Researcher: The starting design is an antibody Fv against the UPF0235 protein Desgi_3615 from Eubacteriales.

Target: MLDIKEDAGGVSIKIRVQPRAAKNQVSGVMEGALKVRLTAPPVDGAANKACCAFVAELLGVAKGRVAISQGHTGRNKTVRVEGLTAGQVLEKLNY

Starting design: VH: QVQLQESGPGLVKPSQTLSLTCSFSGFSMTGPLQQVGWIRQPSGKGLEWLAYIGIVDPEDYNPSLKSRLTISKDTSKNQVSLKITSVTAADTAVYFCARGFLGVAEYWGQGTLVTVSS VL: DIQMTQSTSSLSASVGDRVTITCRASQRISKALAWYQQKPGKAVKLLIYYTSLLQSGVPSRFSGSGSGTDYTLTISSLQQEDFATYFCQQAYSSPLTFGQGTKLEIK

Predicted structure:
């Protein structure tokens, strides 16, 4: 199951990134982290930008509400999303 | 109206292979976190998860049974199948098919009883 | 493996009662906890997932709470149709595991 940290302003979600994929897609959950394949190369700025954009698309929120809070240089990242509850995240992911 | 229906042999002899089929309607396996799988309940006992299979994710098996289990899907027929090899009396149970999401069994079939006996 | 324990195997109550059923995990499960209702001859029904989120079509008298290792299902005003066996299940890690069940009986 996905590990979602919720507070009054939003949620934090662990993401495991696989770069250089054929397309952006969700590929499961591993140890509480959402597994995400990204087309972006494994360079810090591109991968981080692509991760936030894809998460924003998945959750139906503006890109400005999504930021990397941990793991800027690694494949294991924590993403902060403003203005959603854990329930809203789970609903958006059950597509 | 999501529906799942199990089909099985009713009776299987020890050492044989138990084959089960789940036919479902009211949904297709389209979401990357959606699963279909199997849970069983021996008489007078609790529920035991056996396996899930997703559209994207690989098969996930209960490790205590993994060497004997095979789950497979036919998405064109909306079917998921389970095989259990080398059955014993301990495999006698009601077998449920379920649609899952992140390991939660959202919708269940009615179950089918399988008895392992000589 | 994560063991789920429902310490009460059977509970007697009357229509209109407030009922609480408890479930304990052998380790922290990060609120990845579901509750199911089972009646003889019927499909098992999901009631609650992620500790407190109500499945569509489930009456609002059902609610869930908890964190860490300790979780509860509450029925605020018991109805005749609520007499059943209730199972908790962790969805945190494979293998997915269930509590042994709590049978709710009419007093």
């Amino acid at each position: 199951m996905l590990d979602i940290k919720e507070d009054a302003g939003g949620v934090s979600i662990k993401i495991r990134v696989q770069p250089r994929a054929a397309k952006n897609q969700v590929s499961g959950v591993m140890e509480g982290a959402l597994k995400v394949r990204l087309t972006a190369p494994p360079v810090d700025g591109a991968a981080n930008k692509a991760c936030c954009a894809f998460v924003a698309e998945l959750l139906g929120v503006a890109k400005g509400r999504v930021a990397i809070s941990q793991g800027h240089t690694g494949r294991n990242k924590t993403v902060r999303v403003e203005g959603l509850t854990a329930g809203q995240v789970l609903e958006k992911l059950n597509y | 109206q999501v529906q799942l229906q199990e089909s099985g042999p009713g009776l299987v002899k020890p050492s044989q292979t138990l084959s089960l089929t789940c036919s479902f309607s009211g949904f297709s396996m389209t979401g990357p976190l959606q699963q279909v799988g199997w849970i069983r309940q021996p008489s007078g006992k609790g529920l035991e998860w056996l396996a899930y299979i997703g559209i994207v994710d690989p098969e996930d098996y209960n490790p205590s049974l993994k060497s004997r289990l095979t789950i497979s899907k036919d998405t064109s027929k909306n079917q998921v199948s389970l095989k259990i090899t080398s059955v014993t009396a301990a495999d006698t149970a009601v077998y449920f098919c379920a649609r899952g999401f992140l390991g939660v069994a959202e919708y269940w079939g009615q179950g089918t009883l399988v008895t392992v006996s000589s | 493996d994560i063991q789920m324990t429902q310490s009460t195997s059977s509970l007697s109550a009357s229509v209109g009662d407030r009922v609480t059923i408890t479930c304990r995990a052998s380790q922290r499960i990060s609120k990845a906890l579901a509750w199911y209702q089972q009646k003889p001859g019927k499909a098992v029904k999901l009631l609650i997932y992620y500790t407190s989120l109500l499945q569509s079509g489930v009456p609002s008298r059902f609610s869930g709470s908890g964190s860490g290792t300790d979780y509860t299902l509450t029925i605020s005003s018991l109805q005749q149709e609520d007499f059943a066996t209730y199972f908790c299940q962790q969805a945190y890690s494979s293998p997915l595991t269930f509590g042994q069940g709590t049978k709710l009986e009419i007093k």

With each chain numbered sequentially, how does the antibody sit?

Modeller: All structures and outcomes here are computed, and none is measured. Heavy-chain CDR-H1 and CDR-H2 lie against the target strand around Val26 to Gly28. CDR-H3 reaches target Met1, Val29 and the helical Leu90 and Leu93, while heavy-chain Gln34 and Glu106 hydrogen-bond to target Asn94. The light chain covers the target's N-terminus and part of that helix.

Researcher: What do heavy-chain p.Arg99Gln and light-chain p.Ser30Asp and p.Ala91Phe do?

Modeller: The arginine grazes target Asn94, the serine grazes Asp3, and the alanine shares a backbone hydrogen bond with Met1. The mutant ranks far worse than the start, with no reliable pose. Phenylalanine may crowd the target's N-terminus, though the charge changes could also matter.

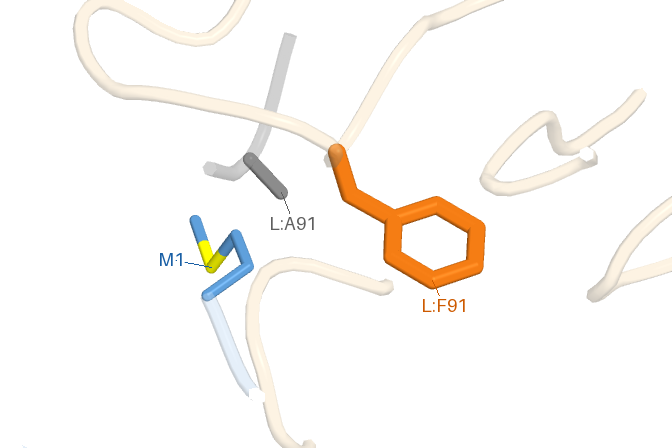
Light-chain p.Ala91Phe beside target Met1, with the old side chain gray, the new one orange and the target blue. Throughout, dashed lines are the polar contacts of just the one model drawn; the discussion ignores those that don't recur across predictions.

Researcher: What about heavy-chain p.Pro32Gln, p.Leu33Tyr and p.Asp57Ser?

Modeller: The proline rests on target Val26 and Tyr95, the leucine on Val26 and Gly28, and the aspartate skims Ser27 to Val29. Predicted affinity falls sharply, and the binding geometry is uncertain. Larger, more polar residues in CDR-H1 may fit the strand poorly.

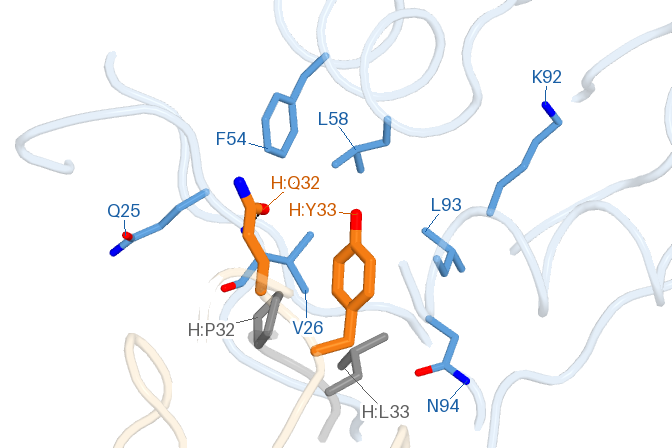
Heavy-chain p.Leu33Tyr and p.Pro32Gln, with target residues including Gln25, Val26 and Leu93.

Researcher: And heavy-chain p.Gly31Val and p.Leu102Trp with light-chain p.Tyr50Trp?

Modeller: The glycine brushes target Tyr95, and the leucine contacts Met1 and Val29. The tyrosine lies against target Met1, Ala86 and Leu90 and hydrogen-bonds to the Ile4 backbone. This set is predicted to be strongly deleterious, leaving no dependable pose. The tryptophans may be too bulky, and the tyrosine hydroxyl is gone.

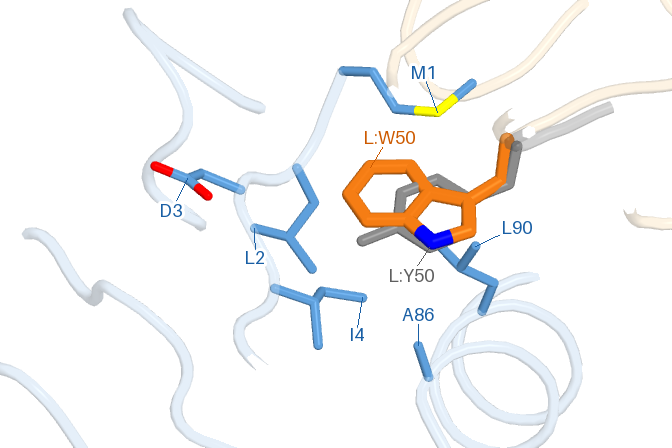
Light-chain p.Tyr50Trp with target Met1 to Ile4, Ala86 and Leu90.

Researcher: How do heavy-chain p.Val56Leu and p.Leu102Met fare with light-chain p.Tyr92Ser?

Modeller: The valine contacts target Ser27, the leucine contacts Met1 and Val29, and the tyrosine just reaches Met1. The mutant ranks better and becomes the incumbent, the design that further mutations build on. Heavy-chain Met102 keeps the leucine's partners and adds target Leu2, while the other replacements touch what their predecessors did. Flexible, unbranched methionine plausibly suits this hydrophobic patch, but its share of the gain is not isolated.

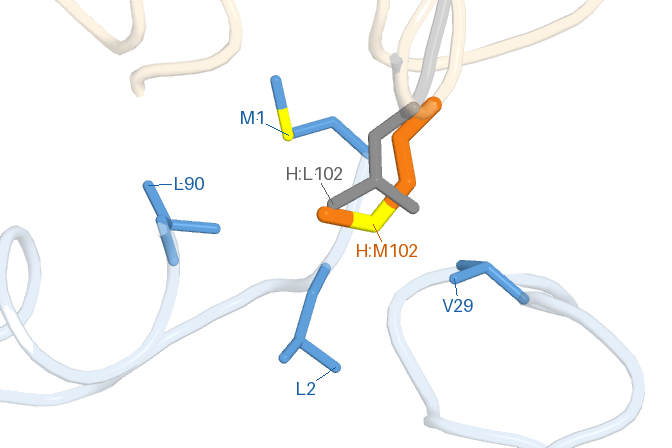
Heavy-chain p.Leu102Met with target Met1, Leu2, Val29 and Leu90.

Researcher: What follows from heavy-chain p.Arg99Tyr and p.Met102Phe plus light-chain p.Ser92Lys?

Modeller: The methionine sits against target Met1, Leu2 and Val29, with the arginine glancing off Asn94 and the serine off Met1. These mutations are predicted to destabilize the complex greatly, and no trustworthy pose emerges. A rigid ring may not fit where methionine can bend, although either accompanying mutation could be responsible.

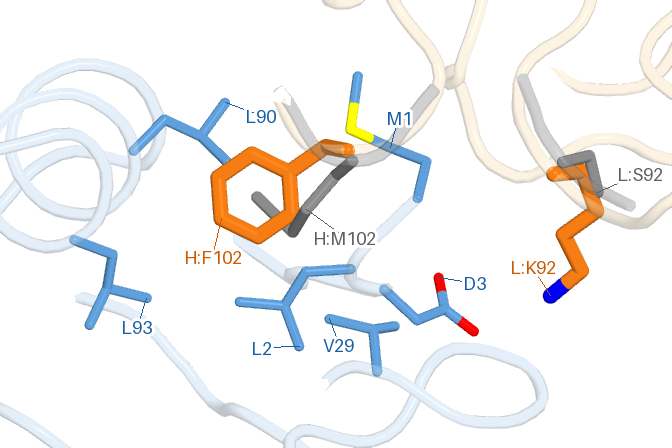
Heavy-chain p.Met102Phe and light-chain p.Ser92Lys, with target residues including Met1, Leu2 and Val29.

Researcher: Take heavy-chain p.Leu33Thr, p.Gln34His and p.Leu56Lys.

Modeller: In the incumbent, heavy-chain Leu33 contacts target Val26, Gly28 and Leu34, and heavy-chain Leu56 contacts target Ser27. The glutamine hydrogen-bonds to target Asn94 and the Tyr95 backbone. The mutant ranks far worse and cannot be placed with confidence. One possible cause is that short, polar threonine covers the hydrophobic strand residues poorly.

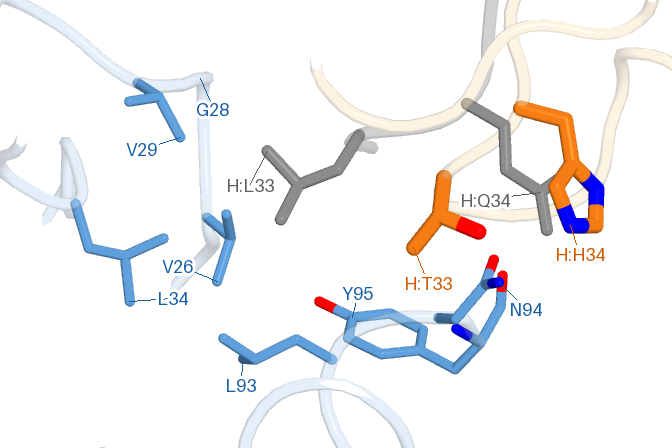
Heavy-chain p.Leu33Thr and p.Gln34His laid onto the incumbent's pose, near target Val26, Leu34, Asn94 and Tyr95.

Researcher: What about heavy-chain p.Leu56His and p.Arg99Ser?

Modeller: The leucine meets target Ser27, and the arginine only grazes Asn94. Predicted affinity falls steeply. The histidine still meets target Ser27, but the serine has no lasting contact. Heavy-chain Gln34 loses its hydrogen bonds to the target and heavy-chain Phe101 loses target Leu93, although heavy-chain Met102 gains target Leu90. The arginine may help hold neighbouring loops in position.

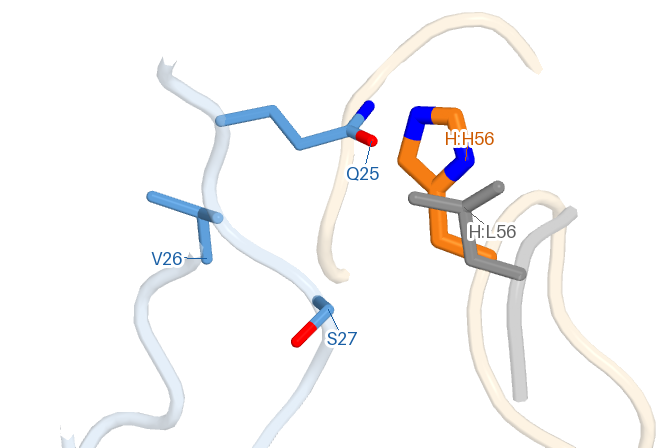
Heavy-chain p.Leu56His with target Gln25, Val26 and Ser27.

Researcher: And heavy-chain p.Gly54Ser with p.Asp57Glu?

Modeller: The glycine has no consistent target contact, and the aspartate skims target Ser27 and Gly28. The pair is predicted to stabilize the complex, and both join the incumbent. The glutamate lies against target Gly28 and forms a salt bridge with Lys35, probably because its extra methylene brings the charge within reach. The serine makes no steady contact, but could contribute indirectly.

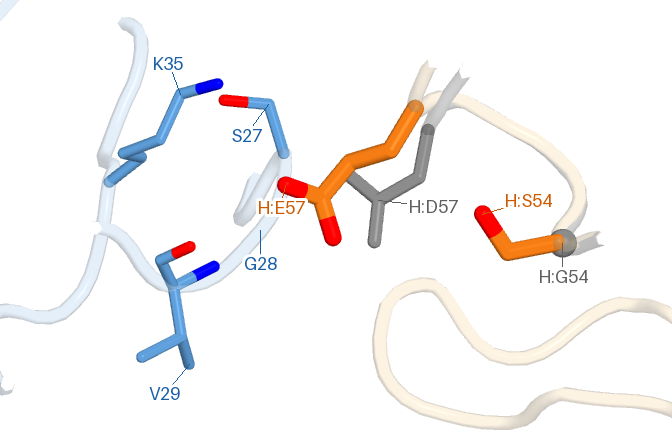
Heavy-chain p.Asp57Glu and p.Gly54Ser with target Ser27 to Val29 and Lys35.

Researcher: How do heavy-chain p.Met29Leu, p.Gly31Lys and p.Gln34His compare?

Modeller: The methionine has no regular target partner, the glycine brushes target Tyr95, and the glutamine bonds to Asn94 and the Tyr95 backbone. The set is predicted to be neutral, so the incumbent stays. The lysine leans on target Tyr95, while the histidine keeps only the Asn94 bond. Heavy-chain Pro32 trades target Tyr95 for Ser27, and heavy-chain Met102 adds target Leu90 and a backbone hydrogen bond with Met1. Gains and losses may cancel.

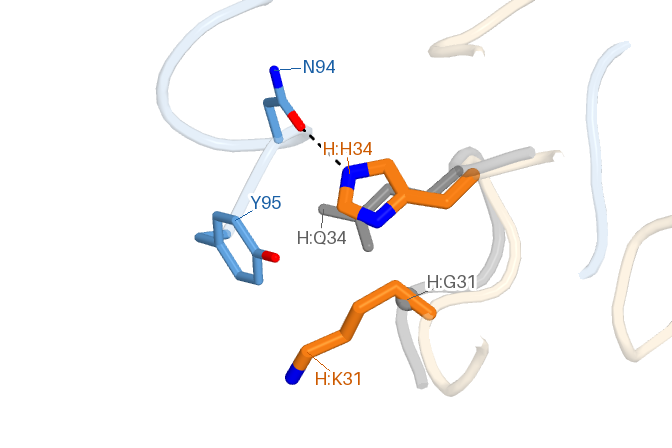
Heavy-chain p.Gln34His and p.Gly31Lys with target Asn94 and Tyr95.

Researcher: Suppose heavy-chain p.Gly31Lys and p.Gln34His come with p.Gly103Ser.

Modeller: The first two sites face target Tyr95 and Asn94 as before, and heavy-chain Gly103 has no steady partner. Predicted affinity is about unchanged. The lysine, histidine and heavy-chain Pro32 repeat their rearrangement, and the serine stays unengaged. Heavy-chain Glu57 adds packing against target Ser27 and Lys35, so extra contacts need not improve the ranking.

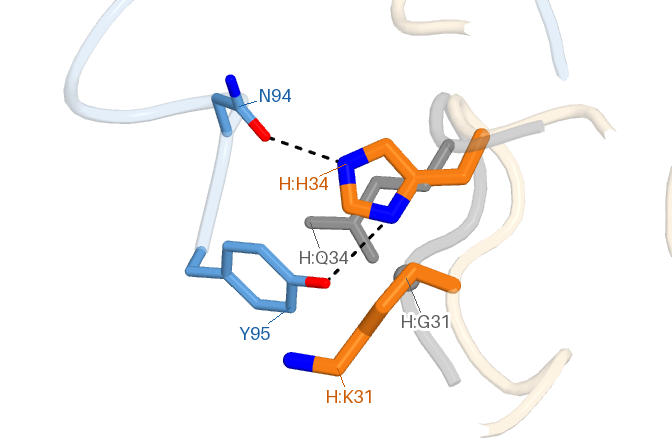
Target Asn94 and Tyr95 beside heavy-chain p.Gln34His and p.Gly31Lys.

Researcher: What do heavy-chain p.Leu33His, p.Gln34Trp and p.Phe101Leu do?

Modeller: The leucine covers target Val26, Gly28 and Leu34, the glutamine bonds to Asn94 and Tyr95, and the phenylalanine lies across Leu90, Leu93 and Asn94. The combination is predicted to be highly deleterious, with no convincing pose. It may weaken both hydrophobic patches while forcing a large ring into a polar site.

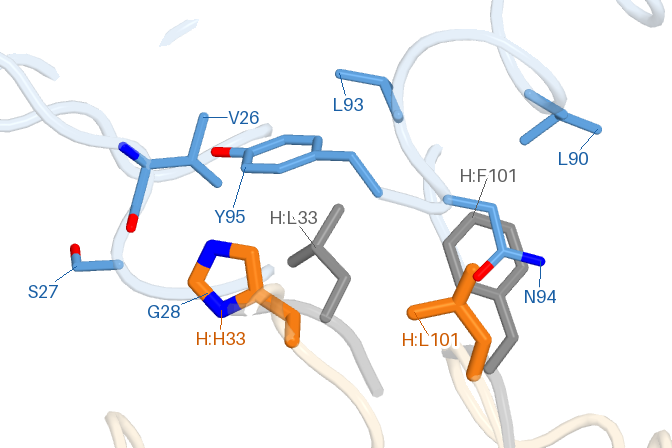
Heavy-chain p.Leu33His and p.Phe101Leu laid onto the incumbent's pose, near target Val26, Gly28, Leu90 and Leu93.

Researcher: And just heavy-chain p.Met29Leu and p.Gln34His?

Modeller: The methionine lacks a steady contact, while the glutamine bonds to target Asn94 and the Tyr95 backbone. This mutant ranks about level with the incumbent and is not kept. Here histidine preserves both bonds and packs against both residues, suggesting that its polar ring can stand in for the amide. The leucine finds no partner.

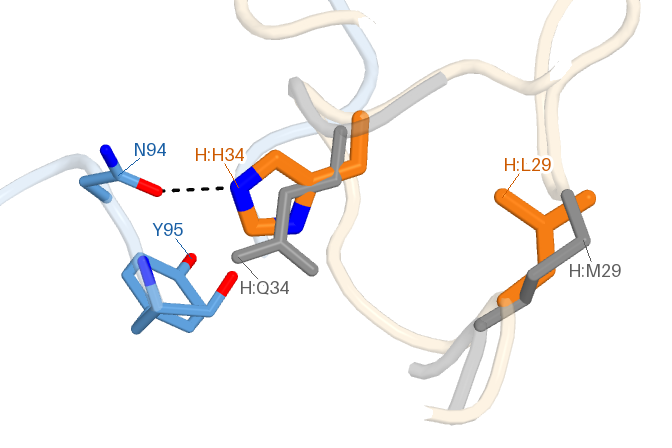
Heavy-chain p.Gln34His and p.Met29Leu with target Asn94 and Tyr95.

Researcher: What happens with heavy-chain p.Glu57Tyr and p.Met102Leu?

Modeller: The glutamate contacts target Gly28 and pairs with Lys35, and the methionine touches Met1, Leu2 and Val29. Predicted affinity falls a long way. The tyrosine keeps target Gly28 without the salt bridge, the leucine keeps only Met1, and heavy-chain Leu33 loses target Leu34. Lost charge pairing and reduced hydrophobic contact probably both contribute.

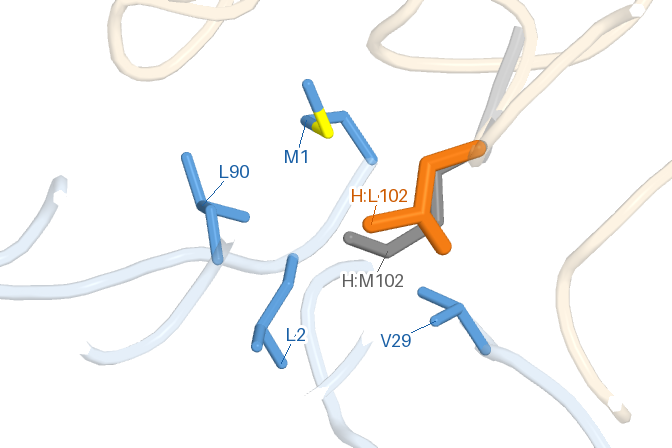
Heavy-chain p.Met102Leu with target Met1, Leu2, Val29 and Leu90.

Researcher: Consider heavy-chain p.Gly31Lys and p.Gln34His with light-chain p.Thr51Ala.

Modeller: The glycine skims target Tyr95, the glutamine bonds to Asn94 and Tyr95, and the threonine has no persistent contact. The predicted effect is neutral. Lysine again meets target Tyr95, histidine bonds only to Asn94, and heavy-chain Pro32 and Glu57 shift as they do alongside heavy-chain p.Gly103Ser. The alanine remains unengaged, which may explain why it is tolerated.

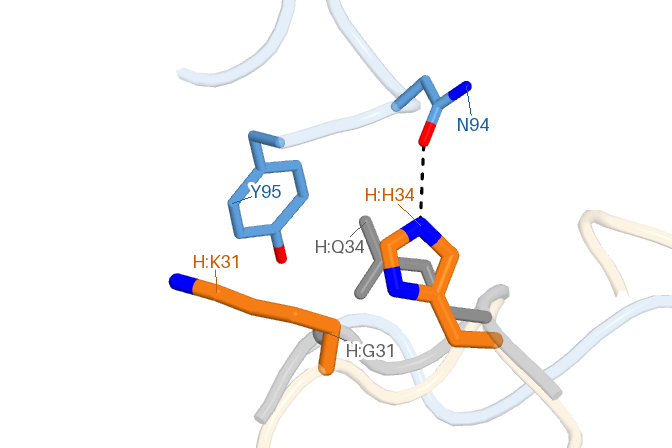
Heavy-chain p.Gly31Lys and p.Gln34His next to target Asn94 and Tyr95.

Researcher: How about heavy-chain p.Glu57Leu with light-chain p.Leu53Gln?

Modeller: The glutamate engages target Gly28 and Lys35, and the light-chain leucine rests on Gly87 in the target helix. The pair is predicted to destabilize the complex severely, leaving the pose unresolved. Leucine cannot form the salt bridge, and glutamine may cover the helix less well, so either could account for the drop.

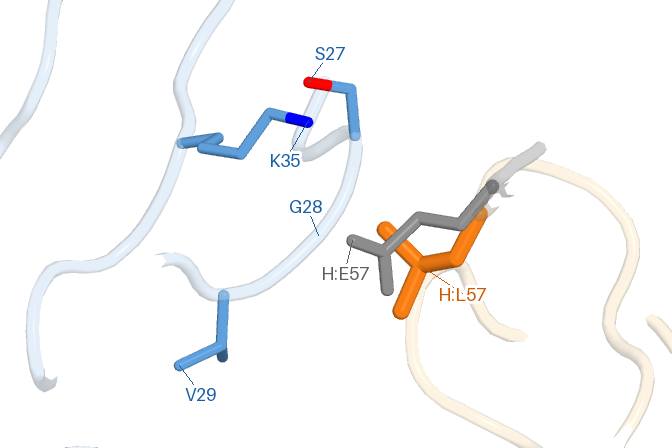
Heavy-chain p.Glu57Leu laid onto the incumbent's pose, with target Ser27 to Val29 and Lys35.

Researcher: And heavy-chain p.Gly31Lys, p.Gln34His and p.Gly100Ala?

Modeller: The first two sites adjoin target Tyr95 and Asn94, and heavy-chain Gly100 has no stable contact. The ranking hardly moves, and the incumbent stays. Lysine, histidine and heavy-chain Pro32 rearrange as before, heavy-chain Glu57 gains target Ser27, and heavy-chain Met102 gains target Leu90. The alanine finds no target partner, and its methyl group seems to be accommodated.

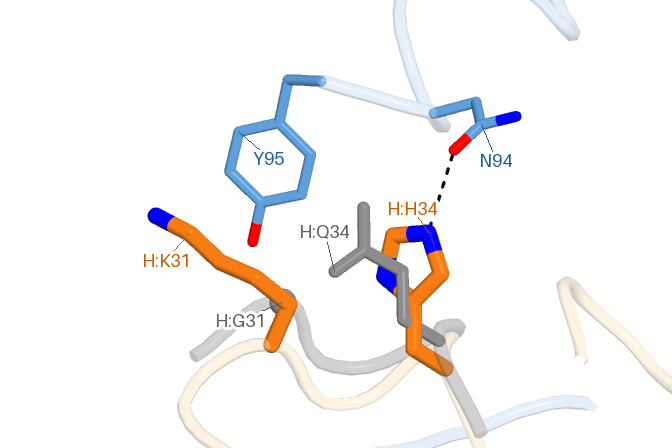
Heavy-chain p.Gln34His and p.Gly31Lys near target Asn94 and Tyr95.

Researcher: What about heavy-chain p.Pro32Val, p.Phe101Thr and p.Glu106Ser?

Modeller: The proline contacts target Val26 and Tyr95, the phenylalanine covers Leu90, Leu93 and Asn94, and the glutamate hydrogen-bonds to Asn94. The mutant ranks much worse. Valine keeps only target Val26, serine disengages, and threonine instead meets Tyr95 through packing and a backbone hydrogen bond. Heavy-chain Met102 and Val104 and light-chain Tyr49 also gain target Tyr95, while heavy-chain Gln34 loses its bonds. The new arrangement apparently cannot replace the helix packing and polar anchoring.

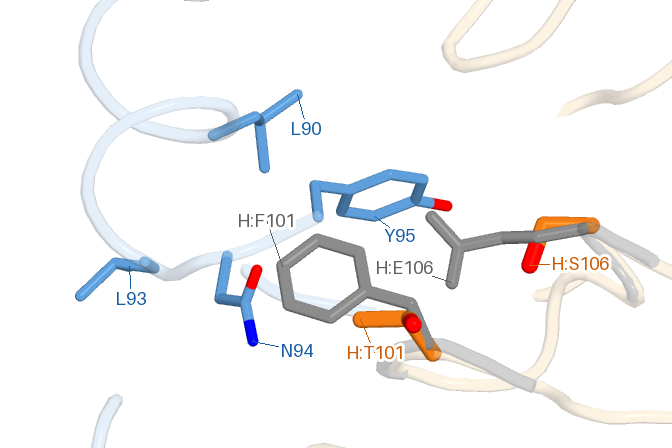
Heavy-chain p.Phe101Thr and p.Glu106Ser with target Leu90, Leu93, Asn94 and Tyr95.

Researcher: Which design is best overall?

Modeller: The incumbent, carrying heavy-chain p.Gly54Ser, p.Val56Leu, p.Asp57Glu and p.Leu102Met plus light-chain p.Tyr92Ser. It ranks far better than the start, and its interface is confidently predicted.

Final design: VH: QVQLQESGPGLVKPSQTLSLTCSFSGFSMTGPLQQVGWIRQPSGKGLEWLAYISILEPEDYNPSLKSRLTISKDTSKNQVSLKITSVTAADTAVYFCARGFMGVAEYWGQGTLVTVSS VL: DIQMTQSTSSLSASVGDRVTITCRASQRISKALAWYQQKPGKAVKLLIYYTSLLQSGVPSRFSGSGSGTDYTLTISSLQQEDFATYFCQQASSSPLTFGQGTKLEIK

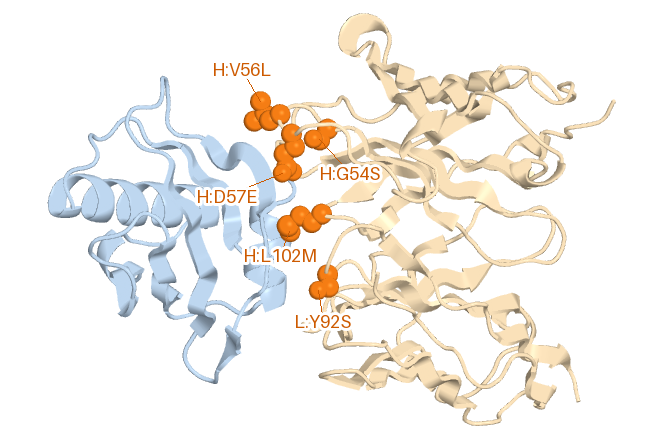
The whole final complex, with the target pale blue, the binder pale orange and side chains that differ from the start as orange spheres.

Researcher: What does this target want from a binder?

Modeller: The predictions favor flexible, hydrophobic methionine at heavy-chain 102 against target Met1, Leu2 and Val29, and an acid at heavy-chain 57 long enough to reach target Lys35. They favor keeping nonpolar heavy-chain Pro32, Leu33 and Leu56 along the strand, with heavy-chain Phe101 and light-chain Tyr50 and Leu53 on the helix. Target Asn94 takes hydrogen bonds from heavy-chain Glu106 and Gln34, where histidine also appears acceptable.

Mutants rank poorly when they put larger aromatics around target Met1, make heavy-chain 33 polar, shrink heavy-chain Phe101, remove the acid at heavy-chain 57 or replace heavy-chain Arg99. Every mutant combines mutations, so each preference for a single position remains an inference.